Q: How does an antibody grip a site where greasy side chains lie among exposed backbone groups that need hydrogen bonds? The target is an Mth938-like domain-containing protein from Hyphomicrobiales, and the binder is an Fv.

Target: MSHRGSLLCLPDGIWAWEITAAGMIDSASLARVAAQADRIDTLIIGTGGDVWIAPPSLRAGLREQKIVLDTMQTGPAIRTYNVMLGEGRRVAAALIAVP

Starting design: VH: QVQLVQSGAEVKKPGSSVKVSCKASGGTFGVTAPGWVRQAPGQGLEWVGSVFPSLGILNYARKFQGRVTITADKSSNIAYMELTSLRFEDTAVYYCARQFGLFLIGGDFFIGLTPGVWGQGTTVTVSS VL: QSALTQPPSASGSPGQSVTISCTGTYNDIGDYNYVSWYQQHAGKVPKLMIFEDDVRRSGVPDRFSGSKSGNTASLTVSGLQAEDEADYYCSSSLEDHLYQVFGGGTKLTVL

In silico complex, binder last:
């Protein structure tokens, strides 16, 4: 199974994500993550090729739902996601596609 | 952490069927049903198959085509592997395993089938 | 049937290094296939040791390492210890990502 474009990897499945650049990331674009917060301990955001610092309000909102946010470029994000999945951890990912 | 607990041992006659269950706790199976792997006595690991239930995609090893059905119930977090027309050589321990892996190739994301967390195994003995 | 070839056995003395090979066709082991390694002690459930060719699972000693070159993946166990005596299996996702395949297994004996 394959998907072209940005991706949300959640406990209930894999979803297309409308975000194409890190600057577009906000609480609305992560609504599906928030809806499943009780099944997620860690959210990994893959920011594509860009350096991006999550707004403090976004990080705080996720922490209120007991979700630890970790951000990095998409390549490293994929590797971290796979490591945590392989350990059986409750991890979700929001990944901006890169060519 | 996700744990997988399988149904108990089965003794079956040739020509009959077996249905092994696998329940996830502490998490979900993820986007696929668990993969199924078997091991005959004194033999190696052999992949049986898996499915992507939401997409209707069935990934069965060729030697099991037509005899195996893998299903999952997301609401109960229970998956099943049914093997029909049992033969003596189907005697094995059957494992379920939570699959994982994500790859990015040429702008496309691909879902991997790497067995990660394994169930305890279910011994199926085919005997007359 | 296994599409991946492993030596049926390997051995080494305590403290030595041993390398177990896993060879496939280009479509079985190549640039777009990730190799994993499993350890299975007698009577036990297989345990994932290495995935994505060379990534060690948490809790696996660093004396276990993986590599891939061409159509061959390798598991190296350095500083052999008695508890490393087990069967070792490689696996790969086939290029279409629809199937998984295991090697035939290697029985590692610590002399």
């Amino acid at each position: 199974m394959s998907h072209r474009g940005s991706l949300l990897c959640l406990p209930d499945g894999i979803w297309a994500w409308e975000i194409t650049a890190a600057g577009m990331i906000d609480s609305a674009s992560l609504a599906r993550v928030a809806a499943q917060a009780d099944r997620i301990d860690t959210l990994i955001i893959g920011t594509g090729g860009d350096v991006w610092i999550a707004p403090p309000s976004l990080r705080a909102g996720l922490r209120e739902q007991k979700i630890v946010l970790d951000t990095m470029q998409t390549g490293p994000a994929i590797r971290t996601y796979n490591v945590m999945l392989g350990e059986g951890r409750r991890v979700a990912a929001a990944l901006i596609a890169v060519p | 952490q996700v744990q997988l607990v399988q149904s108990g041992a089965e003794v079956k006659k040739p020509g009959s069927s077996v249905k092994v269950s696998c329940k996830a706790s502490g998490g979900t199976f993820g986007v696929t049903a668990p993969g199924w792997v078997r091991q005959a006595p004194g033999q190696g690991l052999e992949w049986v198959g898996s499915v992507f239930p939401s997409l209707g995609i069935l990934n069965y090893a060729r030697k099991f085509q037509g005899r195996v059905t893998i299903t999952a119930d997301k609401s109960s977090n229970i998956a099943y592997m049914e093997l029909t027309s049992l033969r003596f050589e189907d005697t094995a321990v059957y494992y379920c395993a939570r699959q994982f892996g994500l790859f990015l190739i040429g702008g496309d994301f691909f879902i991997g089938l790497t067995p990660g967390v394994w169930g305890q195994g279910t011994t199926v003995t085919v005997s007359s | 049937q296994s599409a991946l070839t492993q030596p049926p056995s390997a051995s080494g003395s305590p403290g030595q290094s041993v390398t177990i090979s896993c060879t496939g066709t280009y479509n079985d082991i190549g640039d777009y296939n990730y190799v994993s390694w499993y350890q299975q002690h007698a009577g036990k459930v297989p345990k994932l040791m290495i995935f994505e060719d060379d990534v060690r699972r948490s809790g696996v000693p660093d004396r276990f390492s993986g590599s891939k070159s061409g159509n061959t993946a390798s598991l190296t166990v350095s500083g052999l210890q008695a508890e490393d005596e087990a069967d070792y299996y490689c696996s790969s996702s086939l290029e279409d990502h629809l199937y998984q395949v295991f090697g035939g297994g290697t029985k590692l004996t610590v002399l």

A: All structures and outcomes here are computed predictions, untested by experiment. Binder residues are marked HC or LC, for heavy or light chain, and numbered sequentially along each; unmarked residues are the target's.

Initially, CDR-H3 supplies both kinds of chemistry. HC Phe109 nestles among Leu7, Ile78, Leu95 and Ala97 while pairing its backbone with His3. HC Phe100 and HC Leu102 lie along the target helix around Asn82, which the light chain also reaches.

Q: Does HC Val31Asn/Ile57Thr/Leu104Glu undermine what the starting design, our incumbent, does well?

A: Yes, the predictions put it far behind, with no reliable binding pose. In the incumbent, HC Val31 touches Gly13 and Ile14, HC Leu104 touches Ile78, and HC Ile57 has no lasting contact. Making hydrophobic contacts polar may be costly, but no single mutation can be blamed.

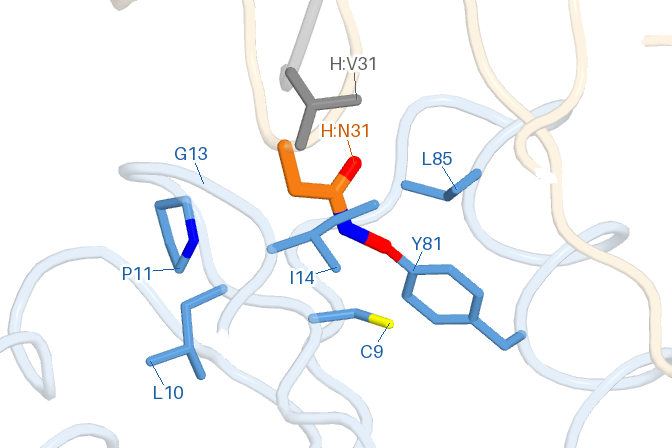
HC Val31Asn is shown with the old side chain gray, the new one orange, and target residues including Gly13 and Ile14 blue. The close-ups each come from a single predicted structure, whose polar contacts are dashed; some don't hold up in repeat predictions, and the text doesn't count them.

Q: Does HC Gly30Asn/Leu104Glu improve binding over the incumbent?

A: No, predicted binding declines sharply, and the mutant cannot be placed with confidence. HC Gly30, in CDR-H1, has no steady contact to lose. Suspicion falls on the recurring HC Leu104Glu, which would put a charge beside nonpolar Ile78.

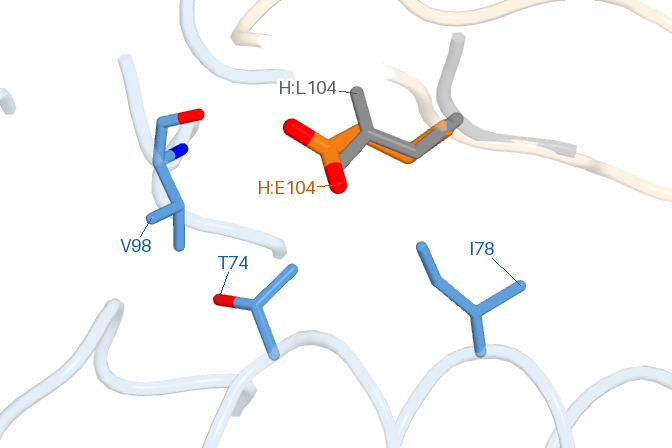
HC Leu104Glu is shown with target Thr74, Ile78 and Val98.

Q: Is HC Phe109Tyr with LC Glu52Tyr a weaker or stronger partner?

A: Much weaker, the predictions suggest, and its pose is uncertain. One mutation adds a hydroxyl to the ring lying among Leu7, Ile78 and Leu95; the other replaces a CDR-L2 side chain hydrogen-bonded to Asn82. Either could be responsible.

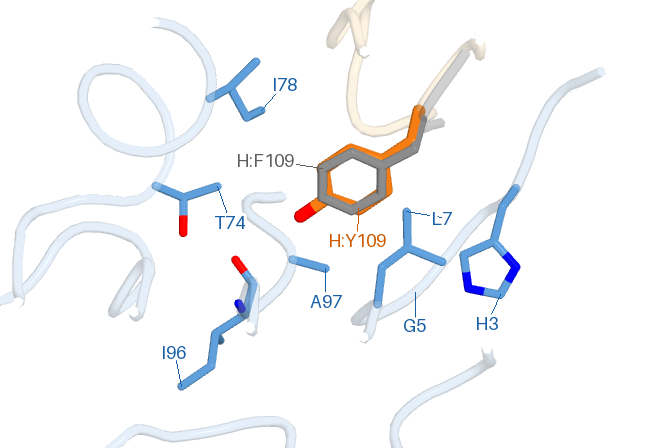
HC Phe109Tyr is shown with target His3, Leu7, Ile78 and Ala97.

Q: Does HC Thr28Ser/Val31Thr undermine the incumbent?

A: No, it is predicted to keep pace, and the incumbent stays. In CDR-H1, HC Ser28 rests on Pro11, which threonine only grazes, while HC Thr31 keeps valine's contact with Ile14 but loses Gly13. These small shifts may offset each other.

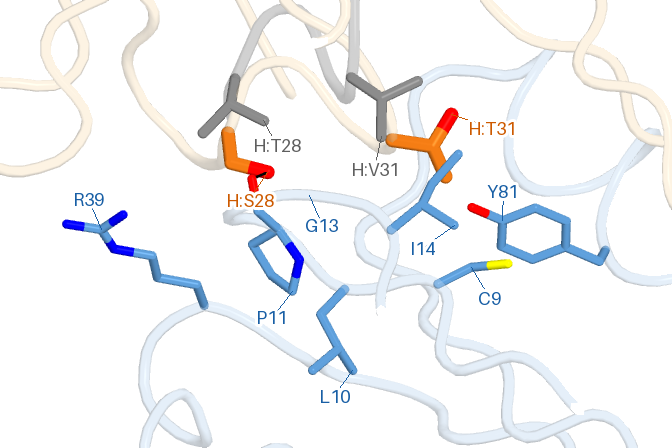
HC Thr28Ser/Val31Thr is shown with target Pro11, Gly13, Ile14 and Arg39.

Q: Does HC Asp108Glu with LC Phe51Val/Glu52Gln improve binding?

A: No, modelled binding declines. HC Glu108 keeps the salt bridge to Arg4 and also reaches Ser2. However, LC Val51, in the framework, only brushes Val83, whereas phenylalanine covers Asn82 and Val83. LC Gln52 touches Arg79 and Asn82 but lacks the old hydrogen bond to Asn82. Those losses plausibly outweigh new light-chain contacts with Glu87.

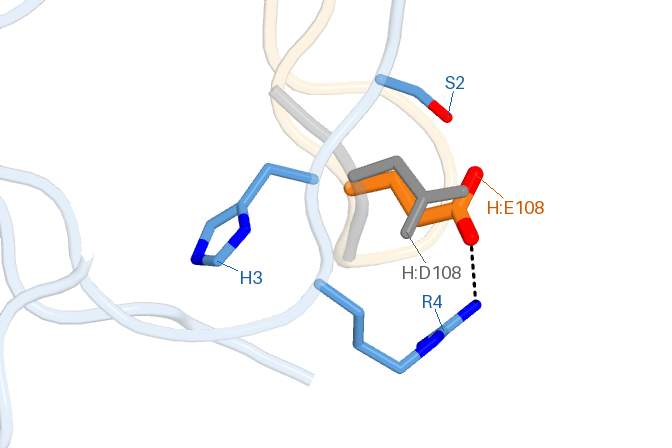
HC Asp108Glu is shown with target Ser2, His3 and Arg4.

Q: Is HC Leu55Phe/Ile111Phe with LC Leu98Lys weaker or stronger?

A: Stronger in the predictions, so it becomes the incumbent. HC Phe55, in CDR-H2, keeps Met1 and adds Ile14; HC Phe111, in CDR-H3, keeps both and adds Leu7. HC Ile57 now meets Met1, and HC Leu104 meets Val98. LC Lys98, like the leucine, makes no lasting contact. The larger rings probably cover this hydrophobic patch better, though neither is tested alone.

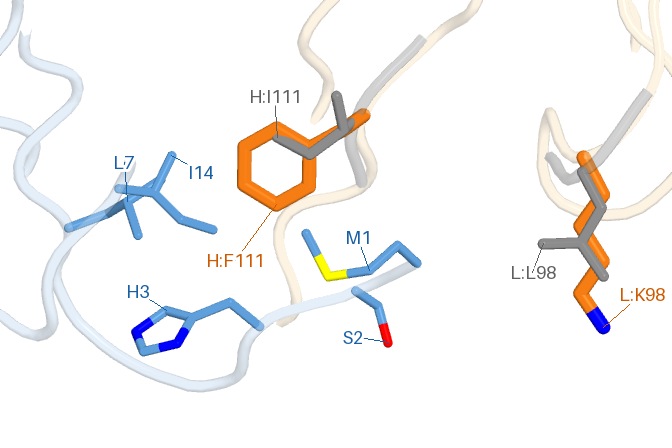
HC Ile111Phe and LC Leu98Lys are shown with target Met1, Leu7 and Ile14.

Q: Does HC Phe100Leu/Phe109Tyr undermine this new incumbent?

A: Yes, it is predicted to fare far worse, with no trustworthy pose. It shrinks the side chain lying across Asn82, Leu85 and Gly86 and adds a hydroxyl near Leu7 and Ile78. Their effects cannot be separated.

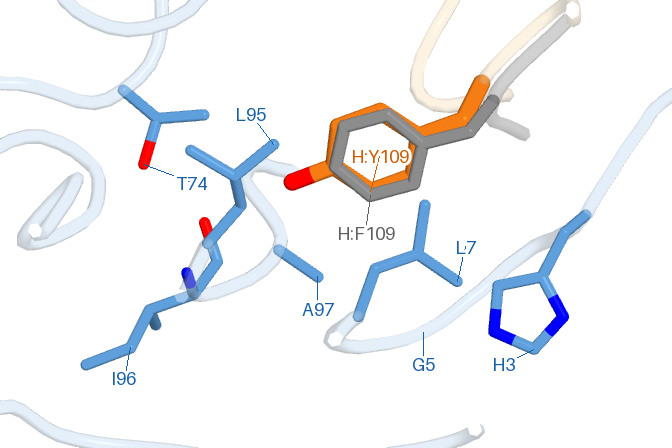
HC Phe109Tyr is shown with target Gly5, Leu7, Leu95 and Ala97.

Q: Compared with the incumbent, does HC Phe55Glu/Phe109Tyr bind better?

A: No, computed binding declines. HC Glu55 retains Met1 but loses Ile14. HC Tyr109 hydrogen-bonds to the Ile96 backbone but gives up Gly5 and Ala97, and HC Phe111 loses Leu7. The hydroxyl can therefore find a partner, but that apparently does not repay the lost packing.

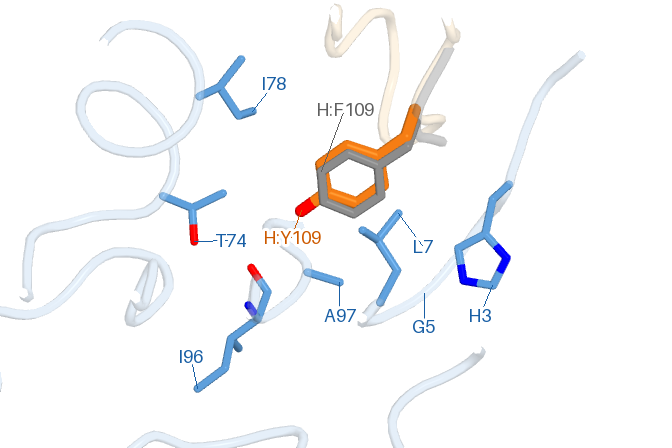
HC Phe109Tyr is shown with target Leu7, Ile78, Ile96 and Ala97.

Q: Is HC Gly30Asn/Phe103Thr a weaker or stronger partner?

A: Stronger, as modelled, and both mutations carry forward. Where glycine offers no steady contact, HC Asn30 hydrogen-bonds to Tyr81 and leans on Leu85. HC Phe103 only skims Ile78, so little contact is lost with threonine. HC Phe111 also gains Ser2 and His3. The asparagine is a plausible contributor, but the credit belongs to the pair.

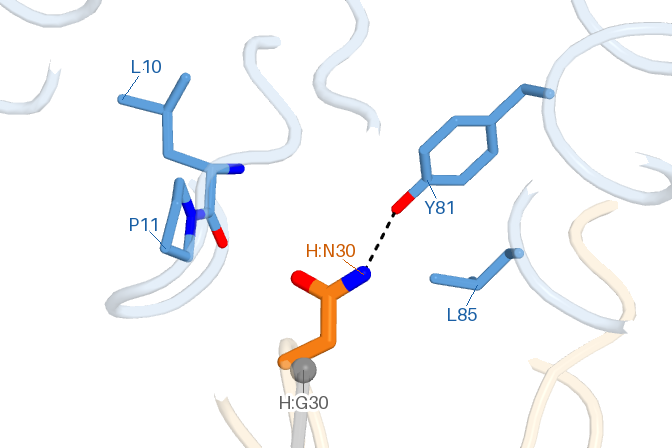
HC Gly30Asn is shown with target Leu10, Pro11, Tyr81 and Leu85.

Q: Does HC Val31Asn/Ile57Thr undermine that arrangement?

A: No, it builds on it in the predictions and takes over as incumbent. HC Asn31 trades valine's Ile14 contact for Leu10 and Gly13, hydrogen-bonding to the Leu10 backbone. HC Thr57 largely releases Met1. Nearby, HC Phe52 picks up Ile14, HC Thr32 meets Leu85, and HC Asn30 exchanges its Tyr81 bond for contact with Asp12. HC Arg98 loses a bond to the Arg89 backbone.

This pair also appears in the first mutant, which points to HC Leu104Glu as the trouble there, although the backgrounds differ.

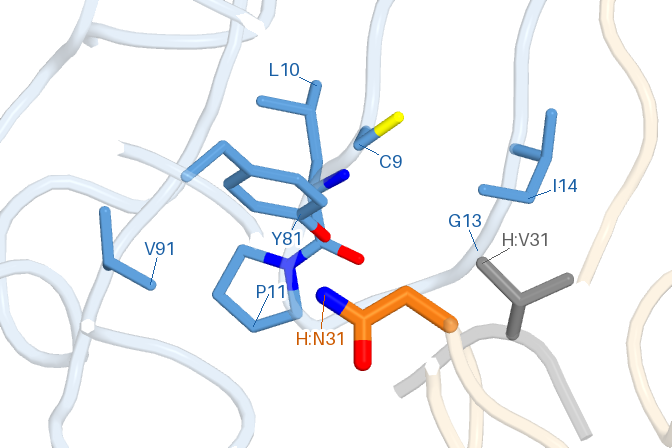
HC Val31Asn is shown with target Leu10, Gly13, Ile14 and Tyr81.

Q: Does HC Phe52Leu/Leu104Glu improve binding?

A: No, predicted binding falls steeply. HC Leu52, in CDR-H2, hardly reaches Ile14, where the ring rests. HC Glu104 hydrogen-bonds to the Val98 backbone but loses Ile78 and Ala97. Contacts with Gly88 and Pro11 disappear too. A new salt bridge from LC Glu52 to Arg79 seems insufficient compensation.

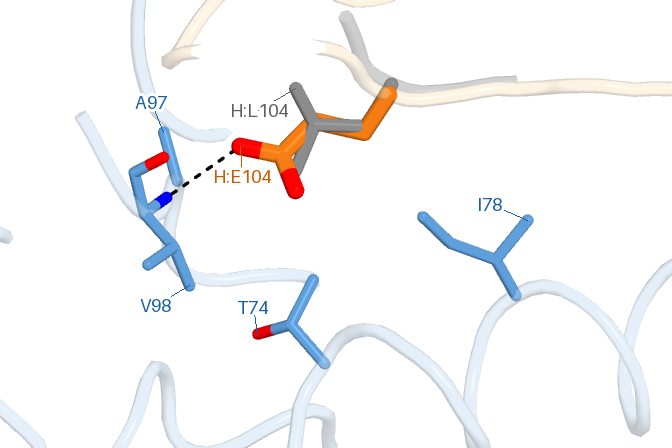
HC Leu104Glu is shown with target Ile78, Ala97 and Val98.

Q: Is HC Asp108Glu/Phe110Lys/Gly116Val weaker or stronger?

A: Neither, by prediction, so the incumbent stands. HC Glu108 preserves the Arg4 salt bridge and adds a hydrogen bond to Ser2. HC Lys110 loosens the ring's contact with Ser2, and HC Val116, like glycine, just grazes Gly86. Some contact with Tyr81, Leu85 and Gly88 is lost elsewhere, perhaps cancelling any gain.

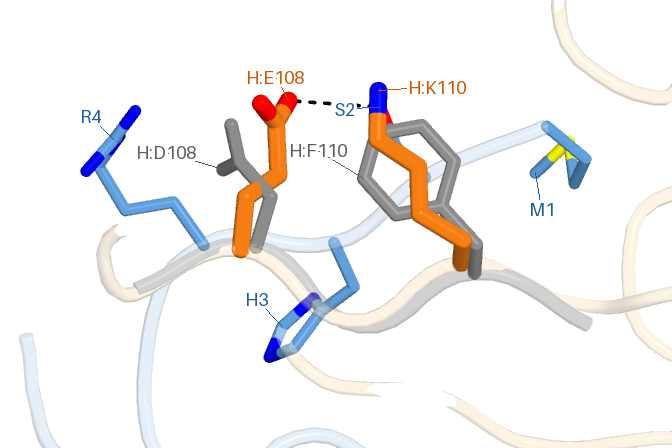
HC Asp108Glu/Phe110Lys is shown with target Met1, Ser2, His3 and Arg4.

Q: Does HC Leu104Glu with LC His97Phe undermine the incumbent?

A: Yes, it is predicted to do worse. HC Glu104 keeps Ala97 and Val98, bonding to the latter's backbone, but loses Ile78; HC Asp108 also stops packing against Arg4. LC position 97, in CDR-L3, has no steady contact either way, making the glutamate the likelier cause.

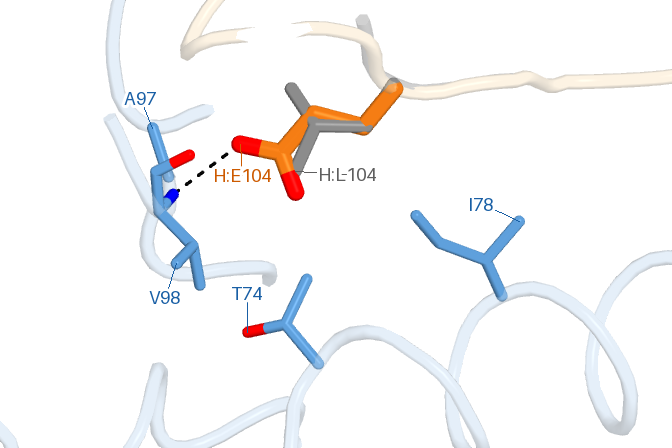
HC Leu104Glu is shown with target Thr74, Ile78, Ala97 and Val98.

Q: Does HC Phe100Arg/Leu102Gly bind better than the incumbent?

A: No, expected binding drops greatly, and no convincing pose emerges. The original side chains cover the helix at Ile78, Tyr81, Asn82, Leu85 and Gly86. Arginine introduces a charge, while glycine removes a side chain and frees the backbone, so together they probably dismantle that packing.

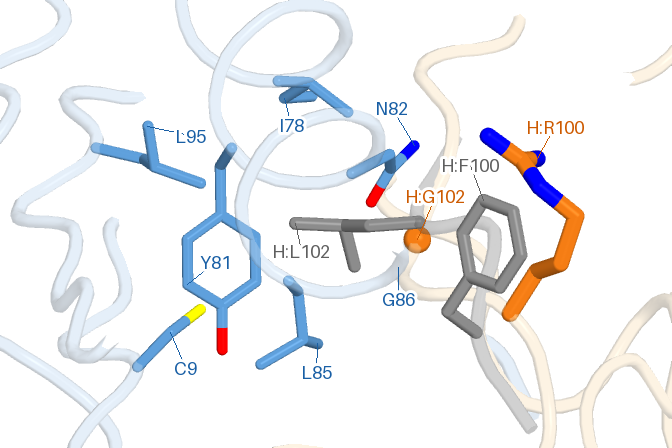
HC Phe100Arg/Leu102Gly is shown with target Ile78, Tyr81, Asn82 and Leu85.

Q: Is HC Phe52Leu/Leu104Glu/Leu113Gln a weaker or stronger partner?

A: Far weaker, as computed. HC Leu52 loses Ile14, and this time HC Glu104 keeps Ile78 but loses Ala97 and Val98. HC position 113 has no lasting contact in either form. Contacts with Gly88 and Leu85 also go, though LC Val55 gains Val83. Glutamate seems unable to cover everything leucine does.

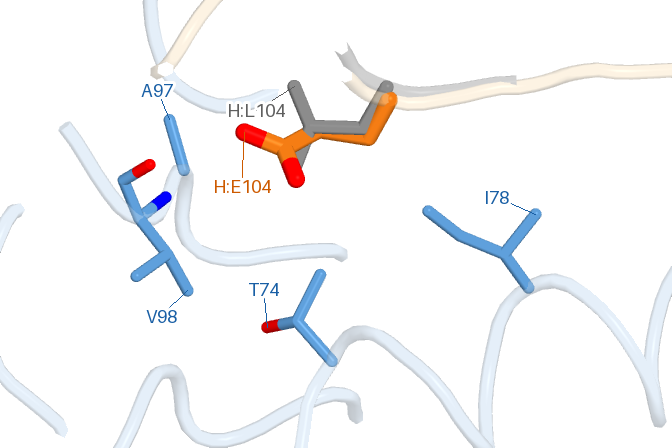
HC Leu104Glu is shown beside target Ile78, Ala97 and Val98.

Q: Does HC Thr28Val/Asp108Gly undermine the incumbent?

A: Yes, severely, according to the predictions. HC Val28 leaves Pro11, and HC Gly108 forfeits the Arg4 salt bridge. HC Gly107 loses its backbone bonds to Gly5 and Val98, and HC Leu104 loses Ala97, although HC Phe109 gains Thr74. An acidic side chain may help hold this loop in place, but its removal is not tested alone.

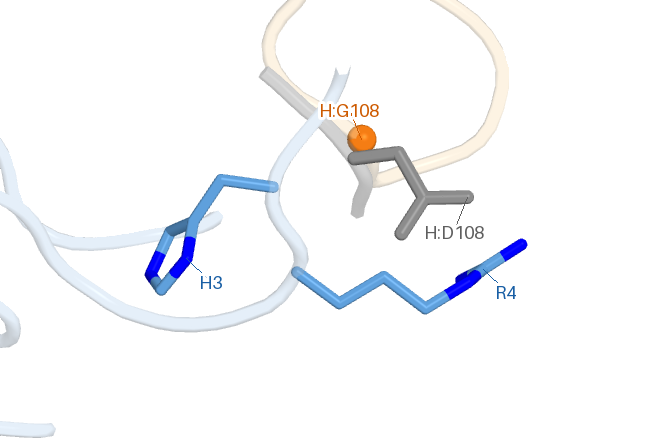
HC Asp108Gly is shown with target His3 and Arg4.

Q: Which design is best overall?

A: The one carrying HC Gly30Asn/Val31Asn/Leu55Phe/Ile57Thr/Phe103Thr/Ile111Phe and LC Leu98Lys. It is predicted to be far better than the start, with a confidently modelled interface.

Its sequence: VH: QVQLVQSGAEVKKPGSSVKVSCKASGGTFNNTAPGWVRQAPGQGLEWVGSVFPSFGTLNYARKFQGRVTITADKSSNIAYMELTSLRFEDTAVYYCARQFGLTLIGGDFFFGLTPGVWGQGTTVTVSS VL: QSALTQPPSASGSPGQSVTISCTGTYNDIGDYNYVSWYQQHAGKVPKLMIFEDDVRRSGVPDRFSGSKSGNTASLTVSGLQAEDEADYYCSSSLEDHKYQVFGGGTKLTVL

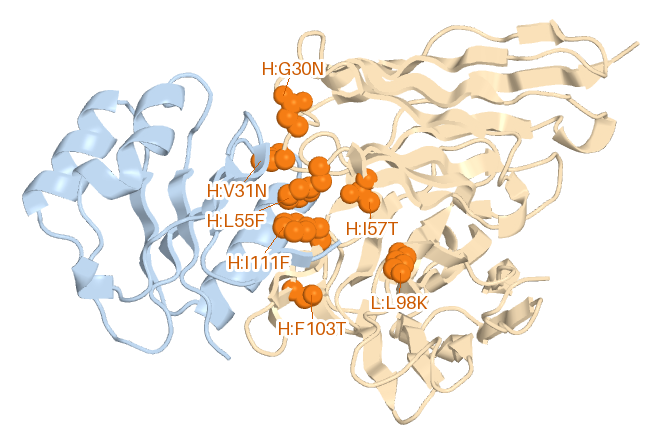
The whole final complex is shown with the target pale blue, the binder pale orange, and side chains differing from the start as orange spheres.

Q: What does this target want from a binder?

A: The predictions favor a hydrophobic CDR-H3 core: HC Phe100 and HC Leu102 along the helix, HC Leu104 across Ile78, Ala97 and Val98, and HC Phe109 against Leu7 and Leu95. They favor aromatic rings at HC 52, 55 and 111 over the patch around Met1 and Ile14, and at LC 51 against Val83.

Around that core, they favor polar groups with specific partners: HC Asn31, alongside HC Asn30, for the Leu10 backbone; LC Glu52 for Asn82; and aspartate or glutamate at HC 108 for Arg4, flanked by backbone pairing from HC Gly107 and HC Phe109.

Because mutations come in groups, individual preferences remain inferences. Within that limit, the predictions argue against glutamate at HC 55 or 104, tyrosine at HC 109, removing the acid at HC 108, and shrinking or charging the side chains that cover the helix.